Interviewer: We start with a nanobody against a DUF86 domain-containing protein from Planctomyces sp. SH-PL14.

The target sequence is: MIPTMEEMLQFRGRVDDLSRLLTREGVGFVGLSKERIDFAEGVSQELQNLANGILAAWNWDAASIPAEVSPLQAKIALRRAGFLEAVETAVASAGEEALIAYRNALTFRRDSPMLQLIAAAVPGLEAALDDIFTAAAGIEV

The starting nanobody is: QVQLQESGGGLVQAGGSLRLSCAVSGITVKDAVMYWYRQAPGKQRELVAIIFPDGRTEYADSAKGRFTISRDNTKNTVYLQMDNLKPEDTAVYYCNAFYGDVFYWGQGTQVTVSS

How does it sit?

Designer: All structures and outcomes here are computed, not measured. Numbering runs sequentially along each chain, not by an antibody scheme. The binder's CDR3 and W105 lie along a target strand, making backbone hydrogen bonds from F103 to target L32 and from W105 to target V30. F103 also rests against M8, F11, R12 and V15 on a target helix. Binder Y35 and N96 hydrogen-bond to that R12, while CDR2 covers the area around target M5.

Interviewer: Does the V102N variant bind better or worse?

Designer: Worse, by prediction. This CDR3 valine lies against target G31 and S33, and with asparagine no reliable pose emerges. The strand may prefer a nonpolar neighbour to an amide.

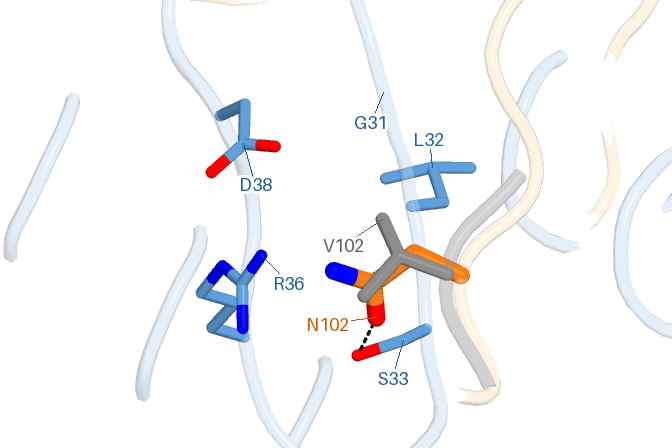
V102N near target G31, L32 and S33, with the old side chain gray, the new one orange and target residues blue. Only one of the repeated predictions is pictured each time, with dashes for its possible hydrogen bonds; the description keeps to bonds found in a majority of the models.

Interviewer: Does Y35T, in CDR1, improve binding?

Designer: No, it's predicted to be roughly neutral. Threonine gives up the tyrosine's contact with target M8 but still touches and hydrogen-bonds to R12, which may be enough. We keep the starting design.

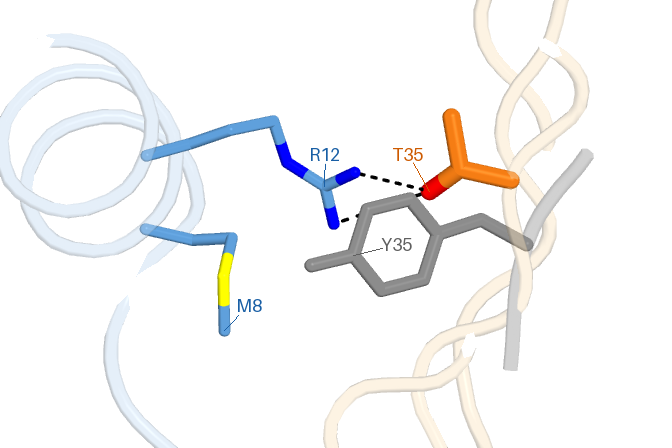
Y35T beside target M8 and R12.

Interviewer: How do V102Y, F103R and Y104N together affect the bound state?

Designer: They're predicted to destabilise it, leaving no dependable pose. Arginine puts a positive charge in a largely hydrophobic site beside target R12, and asparagine replaces a tyrosine that hydrogen-bonds to target R36. Either could matter, as could the bulkier residue at 102.

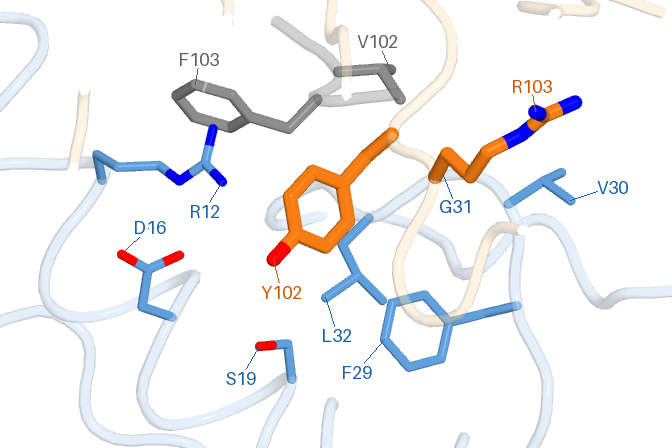
F103R and V102Y laid onto the earlier design's pose, near target R12, V30, G31 and L32.

Interviewer: Do F98T, D101L and F103L help or hurt?

Designer: They hurt in the prediction, and the placement becomes uncertain. Both phenylalanines contact target M8 and F11, whereas D101 only grazes the target. Losing aromatic surface from CDR3 is a plausible cause, but the substitutions can't be separated.

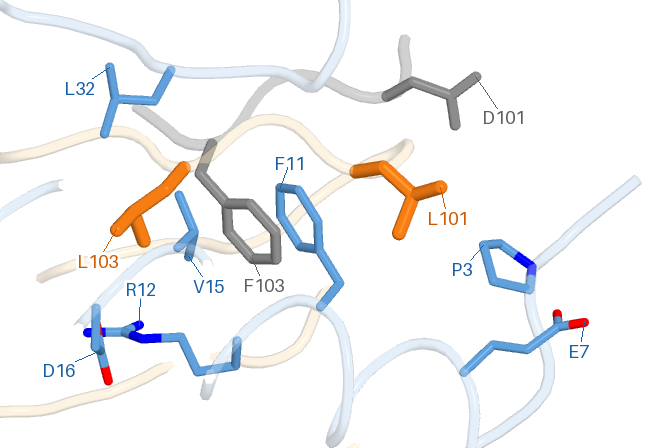
F103L and D101L near target F11, R12, V15 and L32.

Interviewer: Is the variant with I50V, E58L and F103W better or worse?

Designer: Its predicted binding drops, with no trustworthy pose. I50 and E58 in CDR2 both touch target M5. Tryptophan may be too large for the space between helix and strand, though the CDR2 changes could equally be responsible.

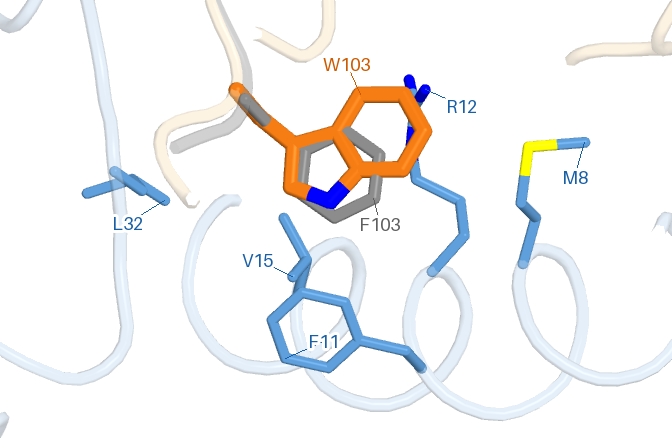
F103W among target M8, F11, R12, V15 and L32.

Interviewer: Does F103Q alone improve binding?

Designer: No, it's expected to weaken it, and the pose is again unresolved. This isolates position 103. A flexible, polar glutamine probably can't replace a ring nestled against target M8, F11 and V15.

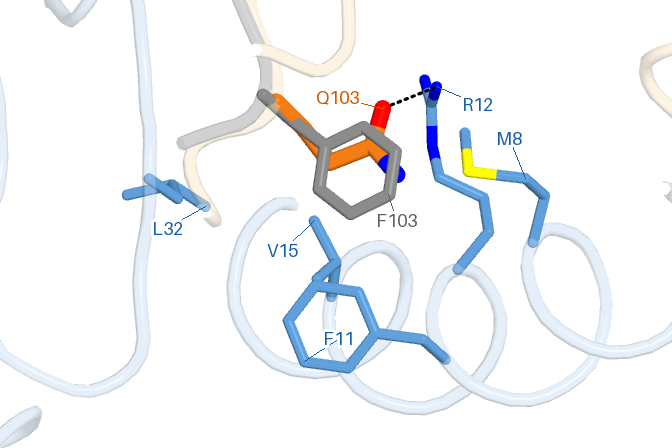
F103Q among target M8, F11, R12, V15 and L32.

Interviewer: What do V33I, V102M and F103Y do to the bound state?

Designer: They stabilise it in the prediction, giving a new best design so far. Methionine keeps the valine's contacts with target G31 and S33 and extends to L32, R36 and D38. Y103 loses target M8 but retains F11, R12, V15 and the backbone bond to L32. In CDR1, I33 loses target P3 and only brushes M8, while Y35 and CDR2 also shed contacts. The methionine's reach is a tempting explanation, but it isn't tested alone.

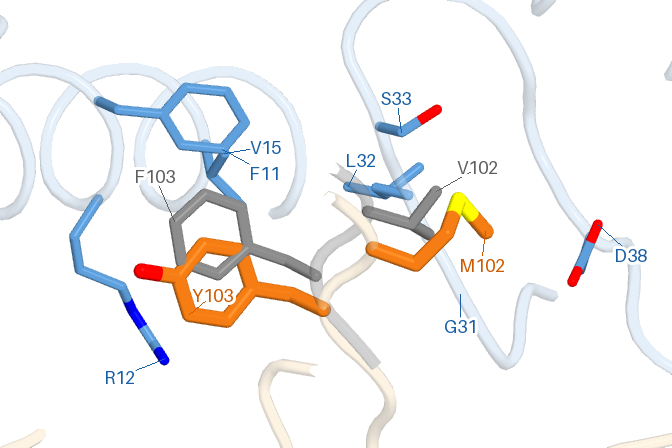
F103Y and V102M with target F11, R12, V15, G31, L32, S33 and D38.

Interviewer: Building on that, do K30S, Y35W and Y99H help or hurt?

Designer: They hurt badly, by prediction, and no convincing pose remains. K30 in CDR1 and Y99 in CDR3 have no lasting target contact, and Y35 now just skims target R12. Those contacts don't explain so large a loss.

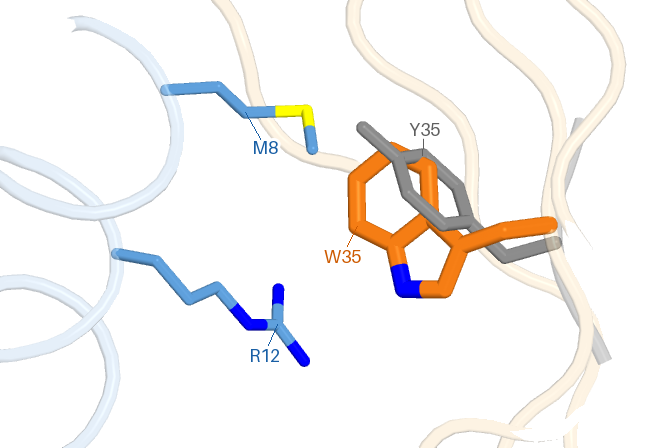
Y35W near target M8 and R12.

Interviewer: Is K30S with A32S and Y35W better or worse than the best design so far?

Designer: Worse, the prediction says, again without a settled pose. Like K30, binder A32 has no steady hold on the target. This variant shares K30S and Y35W with the previous one, so neither can be singled out.

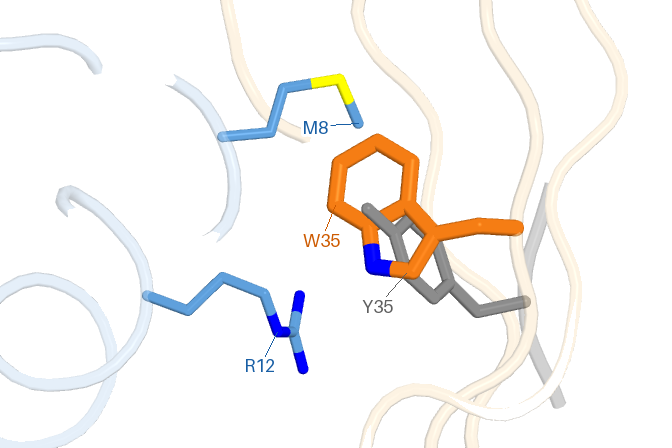
Y35W beside target M8 and R12.

Interviewer: Does F98E improve binding?

Designer: Yes, in the prediction, and we carry it forward. The CDR3 phenylalanine touches target F11, while glutamate makes no persistent contact. Elsewhere, binder L47 meets target L9, and I50 and F52 gain M5. Removing the ring may let the binder settle differently against the helix.

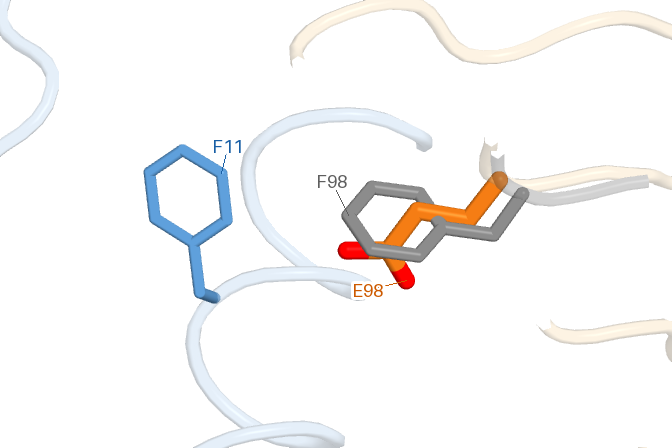
F98E near target F11.

Interviewer: How do K30S, P53I and E98Q affect the bound state?

Designer: It's predicted to be less stable. None of these positions, including 53 in CDR2, holds the target before or after. However, binder E58 loses target M5, N96 loses its packing against R12, and D101 comes near target E35, a like charge. The effect looks indirect.

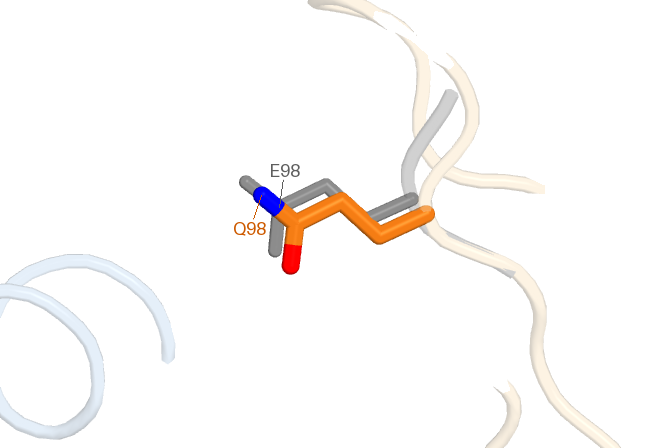
E98Q, with no target residue close enough to draw.

Interviewer: Does K30S alone help or hurt?

Designer: It hurts predicted binding. Neither lysine nor serine steadily touches the target, yet binder L47 loses target L9 and I50 loses M5. Perhaps lysine supports CDR1's shape. This substitution may also have burdened the earlier variants containing it.

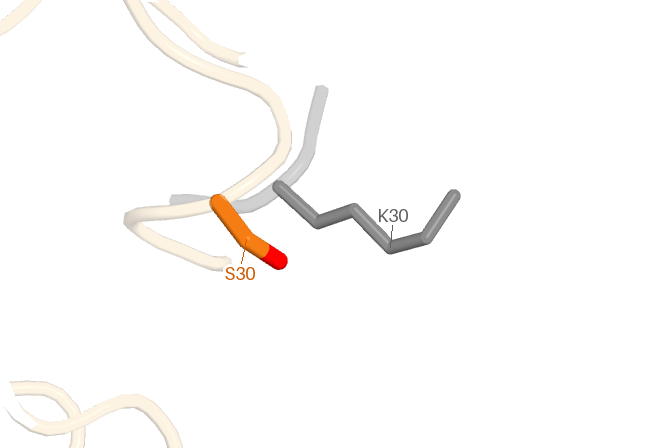
K30S, with no target residue within drawing range.

Interviewer: Is the variant with A32S, Y35W and E58Y better or worse?

Designer: Better, as computed, so it becomes the best design so far. Y35 only grazes target M8 and R12, whereas tryptophan's broader ring lies against both and reaches L9. Y58 keeps the glutamate's contact with target M5, I50 loses its own, and S32 stays off the target. The gain belongs to the group. Unlike the earlier W35 variants, this one has K30, E98 and Y58, so context may decide whether tryptophan suits.

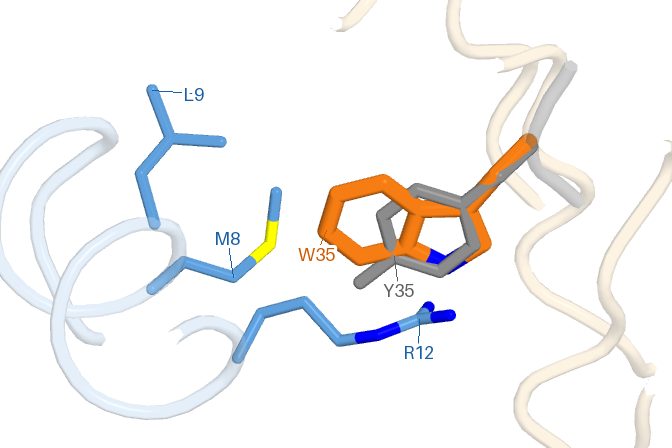
Y35W with target M8, L9 and R12.

Interviewer: Does Y104H improve binding?

Designer: No, predicted binding falls. The CDR3 tyrosine covers target G31, while histidine makes only glancing contact with V30 and G31. Glycine leaves the strand's backbone exposed, and the larger ring probably covers it better.

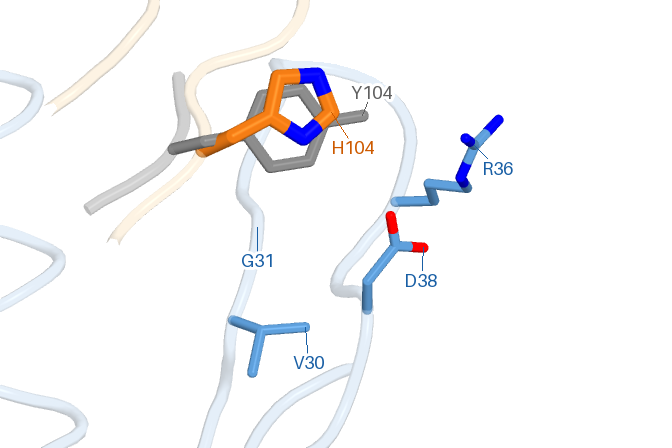
Y104H near target V30, G31, R36 and D38.

Interviewer: What does N96G do to the bound state?

Designer: It's predicted to destabilise it severely. This CDR3 asparagine both rests against and hydrogen-bonds to target R12, and glycine does neither. Binder W35 also loses target L9, and a new hydrogen bond from framework R45 to target S19 doesn't compensate. The amide appears to anchor the arginine, though glycine may also loosen the backbone.

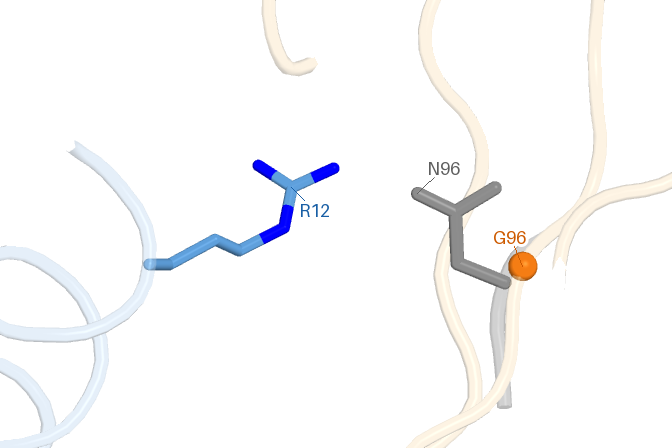
N96G beside target R12.

Interviewer: Does Y58K help or hurt?

Designer: It hurts, according to the prediction. Lysine still touches target M5, and I50 regains it, but binder F52 loses M5 and W35 loses target L9 and R12. The ring may help seat its aromatic neighbours on the helix.

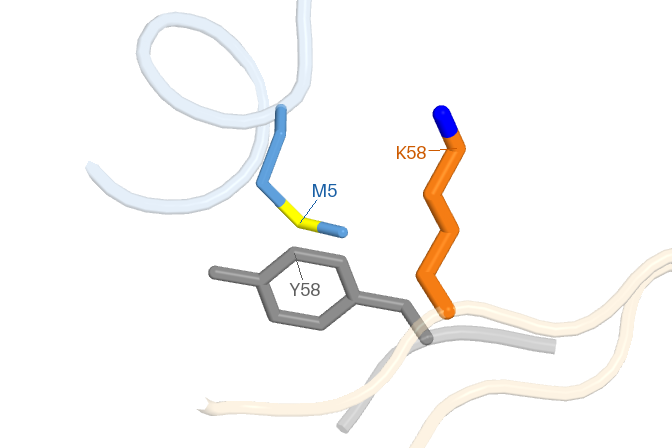
Y58K beside target M5.

Interviewer: Which design is best overall?

Designer: The one carrying A32S, V33I, Y35W, E58Y, F98E, V102M and F103Y. Its predicted binding is far better than the start's, and its interface is modelled with confidence.

Its sequence is: QVQLQESGGGLVQAGGSLRLSCAVSGITVKDSIMWWYRQAPGKQRELVAIIFPDGRTYYADSAKGRFTISRDNTKNTVYLQMDNLKPEDTAVYYCNAEYGDMYYWGQGTQVTVSS

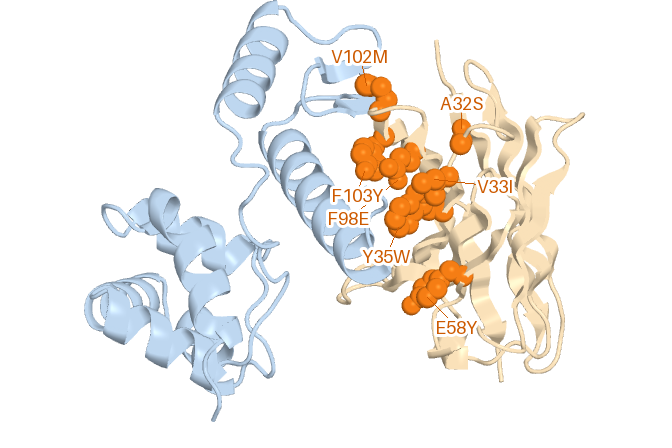
The final complex, with the target pale blue, the binder pale orange and side chains that differ from the start as orange spheres.

Interviewer: What does this target want from a binder?

Designer: The predictions favor backbone pairing from binder positions 103 and 105 to target L32 and V30. Along that strand they favor a long nonpolar methionine at 102 and a tyrosine at 104, with W105 retained. Position 103 suits phenylalanine or tyrosine against target F11, R12 and V15. On the helix, they favor N96 as a hydrogen-bonding partner for target R12, and aromatic rings at 35, 52 and 58 over target M5, M8 and L9. The support for M102, Y103 and W35 comes only from combined substitutions, and F52 and W105 are never varied.

Away from direct contact, they favor keeping K30, and glutamate over phenylalanine at 98. They disfavor glycine at 96, polar amides at 102 or 103, histidine at 104 and lysine at 58.